# Side-chain swaps in a minibinder against a Prochlorococcus DUF1651 protein

Our target was a DUF1651 domain-containing protein from Prochlorococcus, or possibly one domain of it: MNHFLINSNRSEVRRFTENRDSEDQFNKYVFIDNGKIVGYLGKEPPLLQKREEFKLEEAREIWKKLISQGWQRTDLFDEKPSD

We began with this 94-residue minibinder: SILREEVVERFRKELRKEAKKEFGDPKLAKEIANEAALFRRALYEQLHRELKKKGKSEEEIKKEGEKLADRFARKVIEAKKEGRSLLELFLEMD

Predicted structure:
């Protein structure tokens, strides 16, 4: 499941996703993708440019820092379950 | 440390019991507890690092960690009832 933060001027996103394929039994890792908003907001997926991997606690620190800087959660790019 | 792992294992065991009560499914309860234990370990490591930097004793860190663990366990049950991911919960939790 993907979790997005968008910056205040709606030009950039950060996508947080669990790495479920890690062989490390003690640590959980999270991908953070840096992306740019393209096209009409919510009509096209963001252009993801860079992926970094962090330990879970580091990812939480980054999330909190971005929130403190004015980034907000957004559901605009969420993949809807299809039933 | 050995104390850290003991805290995480107690959390896992207690959460498994509560999840079994709540959902009535022993296999699901085990899965929930195992997943949540990884997030609990990360919370402990983050809290330990932050409080140790502030000069707190190991006893103070343990006490704060237990409060956080109790809050997290309740939120895990709530999140699973609502279909929310534990990652979402972990990133947002104070």
């Amino acid at each position: 499941m993907n979790h997005f933060l968008i910056n205040s001027n709606r030009s950039e996103v950060r996508r947080f996703t669990e790495n479920r394929d890690s062989e490390d039994q003690f640590n959980k890792y999270v991908f953070i993708d840096n992306g740019k908003i393209v096209g009409y907001l919510g009509k096209e997926p963001p252009l993801l440019q860079k992926r970094e991997e962090f330990k879970l606690e580091e990812a939480r620190e980054i999330w909190k820092k971005l929130i403190s800087q004015g980034w907000q959660r957004t559901d605009l790019f969420d993949e809807k379950p299809s039933d | 440390s050995i104390l850290r792992e003991e805290v995480v294992e107690r959390f896992r065991k207690e959460l498994r019991k509560e999840a079994k009560k709540e959902f009535g499914d022993p296999k699901l309860a085990k899965e929930i507890a195992n997943e949540a234990a990884l997030f609990r370990r990360a919370l402990y490591e983050q809290l330990h690092r932050e409080l140790k930097k502030k000069g707190k004793s190991e006893e103070e860190i343990k006490k704060e960690g237990e409060k956080l663990a109790d809050r997290f366990a309740r939120k895990v049950i709530e999140a699973k009832k609502e279909g929310r991911s534990l990652l979402e919960l972990f990133l947002e939790m104070d």

Let's look at the site. The target offered a helical stretch carrying Leu56, Glu57, Ala59, Arg60, Trp63 and Lys64. Its strands contributed His3 and Phe16 through Glu18, and its loops added Phe26, Lys28 and Arg73. The binder faced this surface mainly with helices 2 and 4.

Every structure here was modeled, and every binding outcome was predicted from those models rather than measured. Each trial started from the best design so far, which I'll call the parent.

## 1. L38V

Where L38V was made, predicted affinity was roughly preserved. On binder helix 2, valine rested against target Lys28 as leucine had, so the shorter side chain seemed sufficient. The parent stayed.

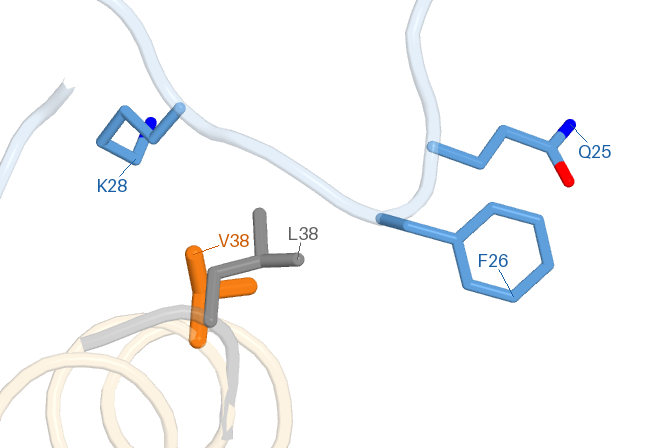
L38V beside target Gln25, Phe26 and Lys28, with the old side chain gray, the new one orange and target residues blue. The close-ups each come from a single predicted structure, whose polar contacts are dashed; the discussion ignores those that don't recur across predictions.

## 2. E45N+K54E

Owing to E45N+K54E, the modeled complex strengthened. On helix 2, Glu45 had only grazed target Glu57, whereas Asn45 hydrogen-bonded to it. Offering a neutral hydrogen-bond donor to an acid plausibly helped. Binder position 54 made no lasting contact before or after, but we can't divide the credit. Both swaps were carried forward.

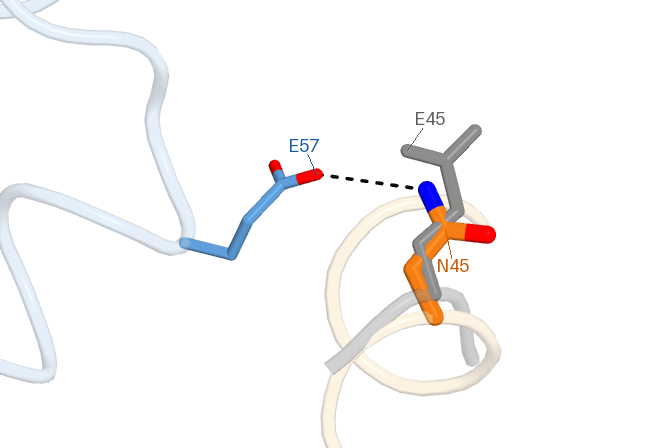
E45N with target Glu57.

## 3. A42N+F90M

In the A42N+F90M variant, predicted recognition of the target was far poorer than the parent's. Ala42 on helix 2 and Phe90 on helix 4 had both nestled against target Leu56 and Glu57. Asn42 hardly engaged either, while Met90 kept Leu56 but stopped packing against Glu57 and Arg60. Binder Asn45 also lost its hydrogen bond. Either swap could have loosened this patch, and neither was kept.

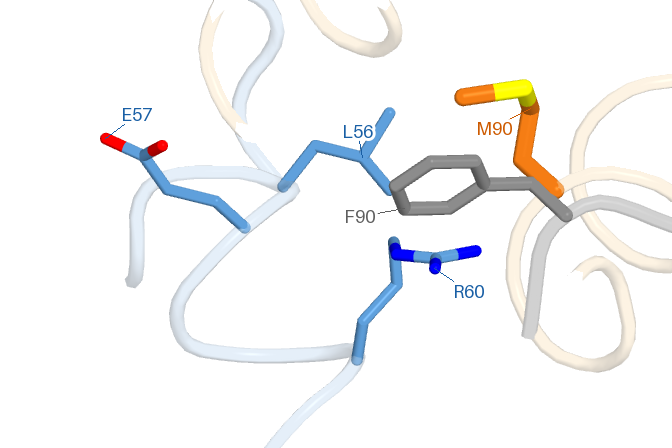
F90M with target Leu56, Glu57 and Arg60.

## 4. M93E

M93E gave a loss in predicted affinity. In the binder's tail, the backbone of Met93 had hydrogen-bonded to target Arg60 and Lys64, and Glu93 retained only the Arg60 bond. You might expect an acid to suit those basic neighbors, but no salt bridge appeared. The methionine stayed.

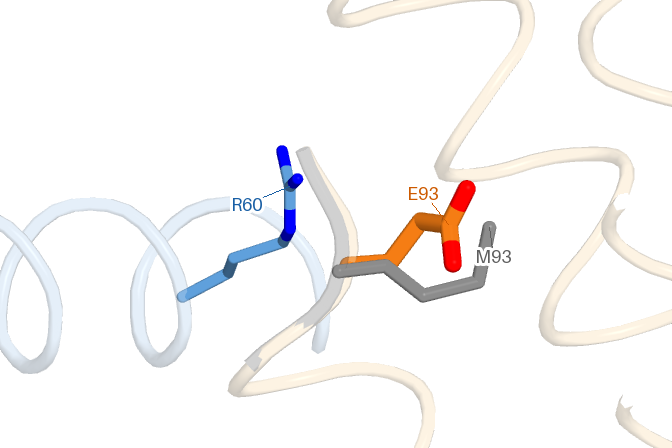
M93E with target Arg60.

## 5. Q46D+F90Y

With Q46D+F90Y introduced, computed affinity fell. On helix 2, Asp46 formed a salt bridge with target Arg60, replacing glutamine's hydrogen bond and packing. Tyr90 lacked phenylalanine's contact with target Glu57, and the binder's tail lost its hydrogen bond to Lys64. The new charge pair apparently couldn't compensate, and both swaps were dropped.

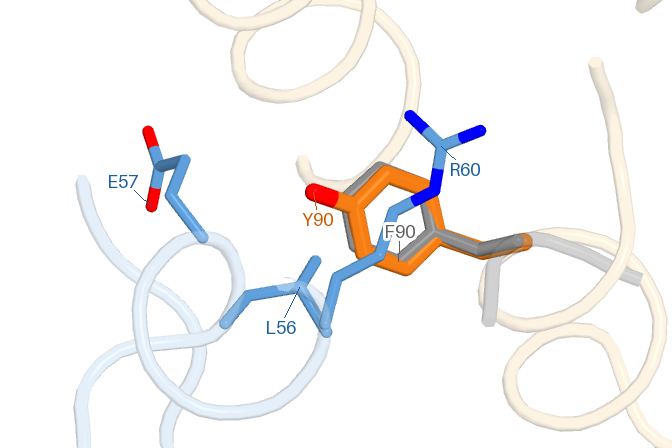
F90Y beside target Leu56, Glu57 and Arg60.

## 6. E88L

Where E88L was made, predicted affinity climbed. Glu88, on helix 4, had lain against target His3 and Arg73, forming a salt bridge with the latter. Leucine gave up the bridge, kept both packing contacts and reached target Trp63, while binder Leu91 picked up target Ala59. Nonpolar coverage seems to have been worth more here than the charge pair. This became the parent.

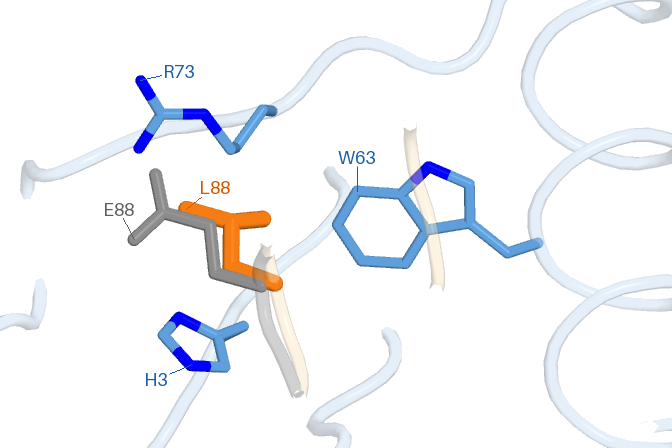
E88L with target His3, Trp63 and Arg73.

## 7. L91W

Owing to L91W, the modeled complex weakened sharply. Leu91, on helix 4, had sat among target Phe16, Ala59, Arg60 and Trp63. Tryptophan kept these, added Val30 and Leu56, and hydrogen-bonded to His3. But notice its neighbors: binder Ser85 lost its own bond to His3, and Leu87 left target Glu18. The bulky ring may have crowded the pocket, and it wasn't kept.

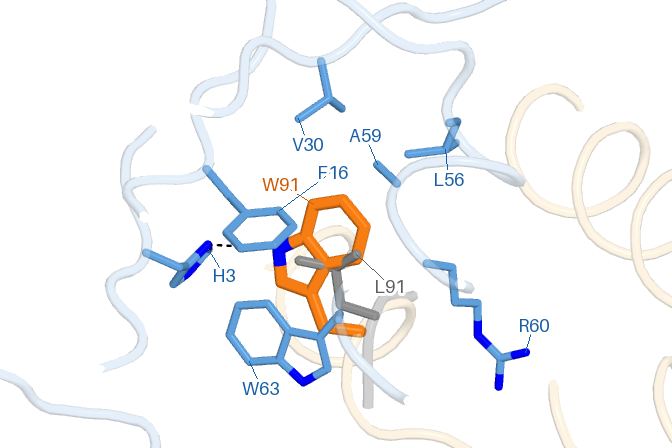
L91W among target His3, Phe16, Val30, Leu56, Ala59, Arg60 and Trp63.

## 8. L38E+F39H

In the L38E+F39H variant, recognition was predicted to be poorer than the parent's. On helix 2, Glu38 lost leucine's contact with target Phe26 and touched Lys28 without forming a salt bridge. His39 held target Leu56 but released Lys28, and binder Arg41 lost its hydrogen bond to the Phe26 backbone. The more polar pair probably packed less well, and the parent stood.

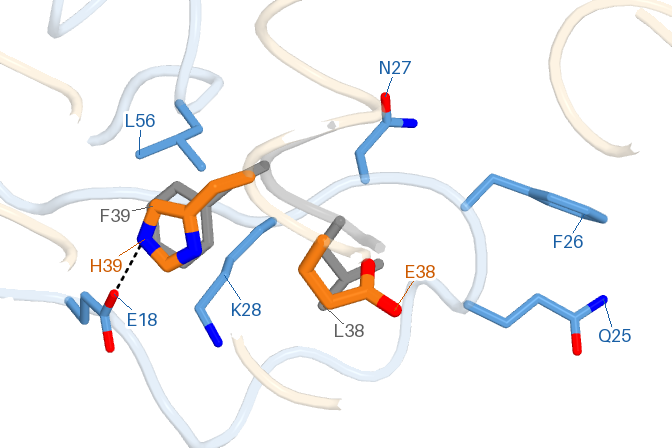
L38E+F39H near target Phe26, Lys28 and Leu56.

## 9. L91F

L91F came out about level in predicted affinity. Phenylalanine met the same target residues as leucine: Phe16, Ala59, Arg60 and Trp63. That suggests tryptophan's trouble lay in its size or shape, since an aromatic ring was tolerated. Leucine remained.

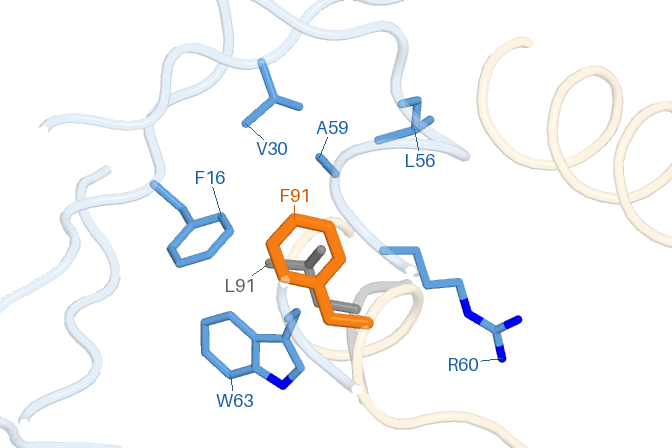
L91F among target Phe16, Ala59, Arg60 and Trp63.

## 10. R41K

With R41K introduced, computed affinity held roughly steady. Arg41, on helix 2, had leaned on target Phe26 and hydrogen-bonded to its backbone, while lysine found no stable partner. A salt bridge appeared between binder Arg49 and target Glu57, perhaps offsetting the loss. The parent was unchanged.

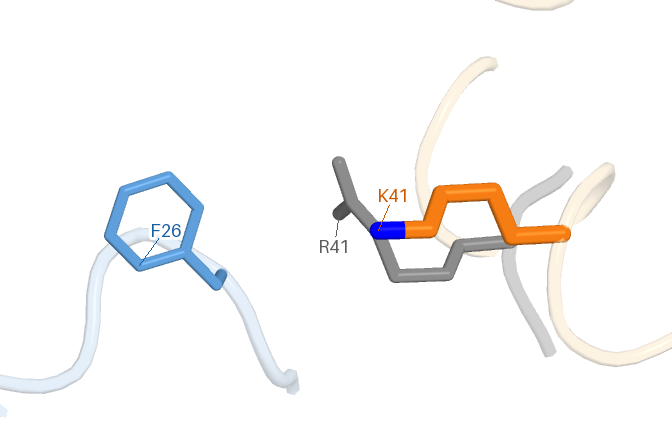
R41K with target Phe26.

## 11. F90D

Where F90D was made, predicted affinity plunged. Asp90 still touched target Leu56 and gained a salt bridge to Lys28, but binder positions 90 and 46 both stopped packing against target Arg60. A small, charged side chain was apparently a poor substitute for the broad nonpolar ring, so Phe90 stayed.

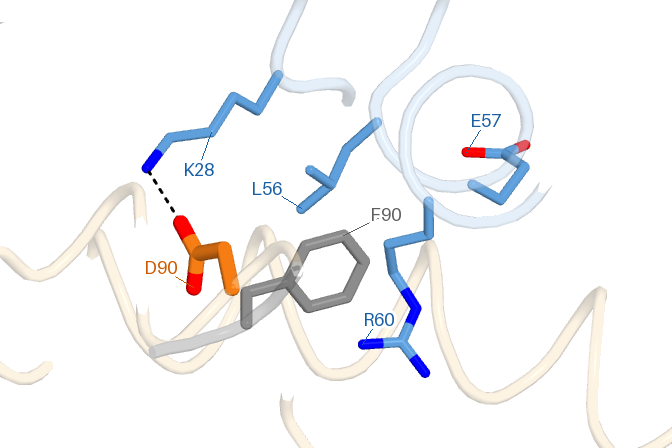
F90D with target Lys28, Leu56, Glu57 and Arg60.

## 12. L38A

After L38A, the modeled complex stayed about as strong as before. Alanine still reached target Lys28, though it lost Phe26. Leucine's bulk therefore seemed dispensable, but the swap wasn't carried forward.

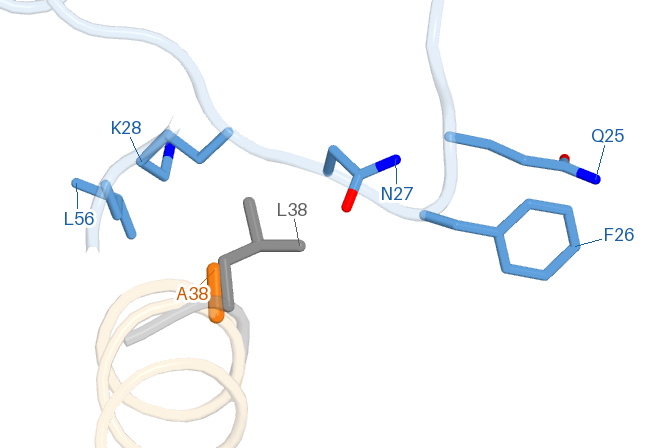
L38A near target Phe26, Lys28 and Leu56.

## 13. Q46R+F90R

In the Q46R+F90R variant, predicted recognition was far below the parent's. Both arginines formed salt bridges with target Glu57, and Arg46 added one with Glu61. However, both also sat near the positive charge of target Arg60, to which binder Gln46 had hydrogen-bonded. Repulsion and the missing phenylalanine ring may have outweighed the bridges, though we can't separate the two swaps. Neither was kept.

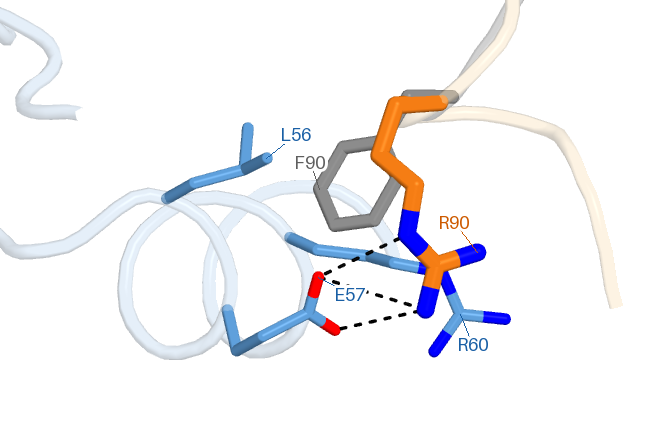
F90R beside target Leu56, Glu57 and Arg60.

## 14. G83V

G83V gave a large loss in predicted affinity, and the variant couldn't be placed reliably on the target. Gly83, in a binder loop, had only brushed target Met1, so contacts don't explain this. Perhaps the loop needed a backbone shape that glycine adopts easily and valine resists. Glycine stayed.

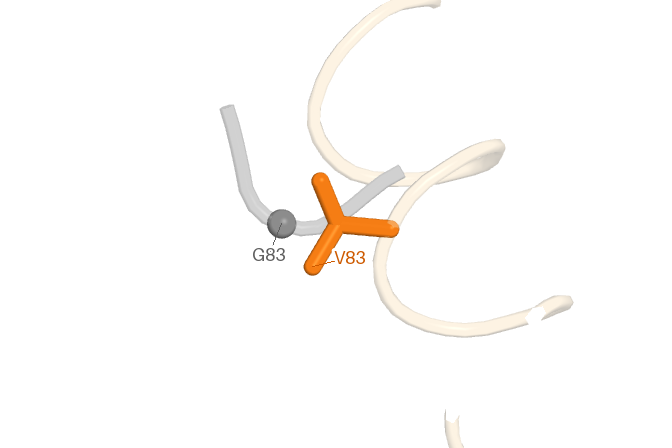
G83V laid onto the parent's pose, with no target residue near enough to draw.

## 15. R41E+N45Q

With R41E+N45Q introduced, computed affinity hardly moved. Glu41 lost arginine's hold on target Phe26, and Gln45 rested against target Glu57 without asparagine's hydrogen bond. Binder Arg49 again paired with Glu57, possibly compensating. The parent remained.

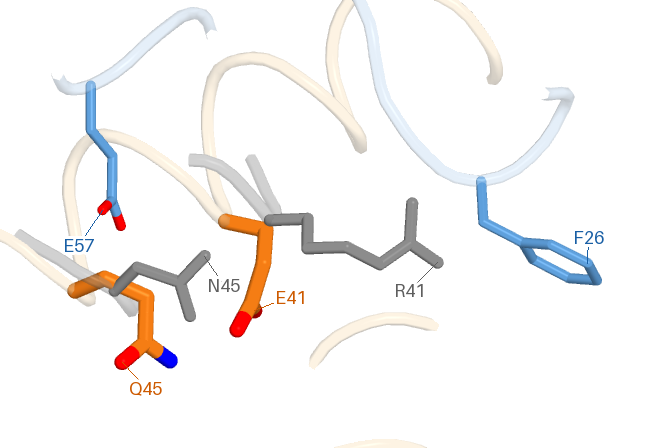
R41E+N45Q with target Phe26 and Glu57.

## 16. L38P

Where L38P was made, predicted affinity rose. Proline kept the contact with target Lys28 and lost Phe26. Binder Glu35 no longer sat near the like charge of target Glu18, and binder Arg49 bridged to Glu57, although that bridge had also appeared in trials without a gain. Proline often bends a helix and may have adjusted how helix 2 lay, but the contacts don't settle the cause. This swap was kept.

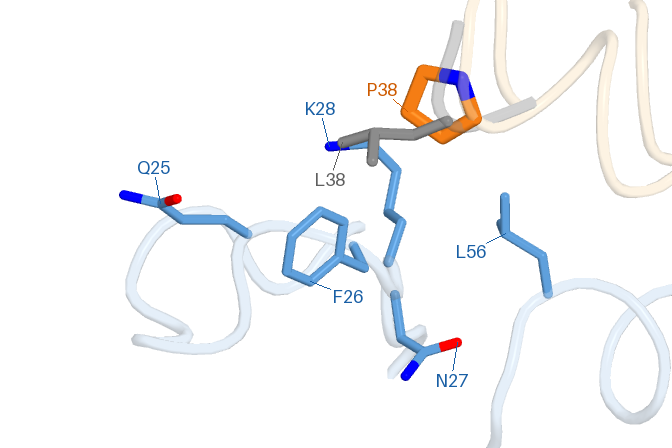
L38P near target Phe26, Lys28 and Leu56.

## What this target wanted

The best design carried L38P+E45N+K54E+E88L and was predicted to bind far better than the starting one: SILREEVVERFRKELRKEAKKEFGDPKLAKEIANEAAPFRRALYNQLHRELKKEGKSEEEIKKEGEKLADRFARKVIEAKKEGRSLLLLFLEMD

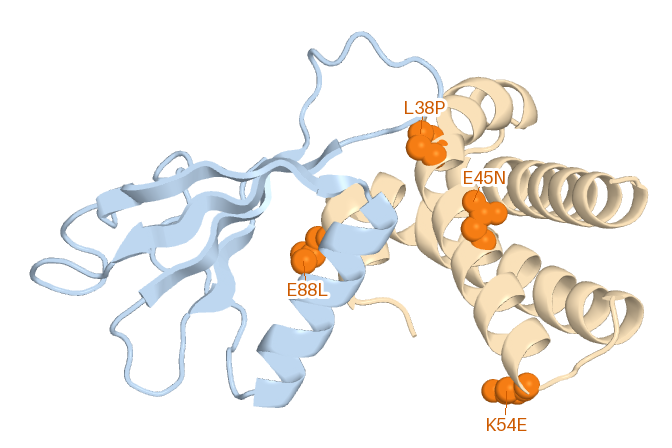
The final complex, with the target pale blue, the binder pale orange and side chains that differ from the start as orange spheres.

So what should you take home? On helix 4, the predictions favored a nonpolar face: leucine at 88 against target His3, Trp63 and Arg73, phenylalanine at 90 against Leu56 and Arg60, and leucine or phenylalanine at 91 beside Phe16 and Trp63. Nearby, binder Glu92 paired with target Arg73, and the Met93 backbone held Arg60 and Lys64.

On helix 2, the favored design placed Phe39 and a small Ala42 against target Leu56, with a neutral Gln46 by Arg60, although these positions were only ever changed in paired swaps. Proline did best at 38, and position 41 tolerated either charge. A neutral amide suited 45, though its hydrogen bond was absent from the final model.

The predictions argued against tryptophan at 91, charge at 90, glutamate at 93 and valine in place of Gly83. Above all, extra contacts were no guarantee: several variants gained a salt bridge while giving up packing, and were predicted to bind less well.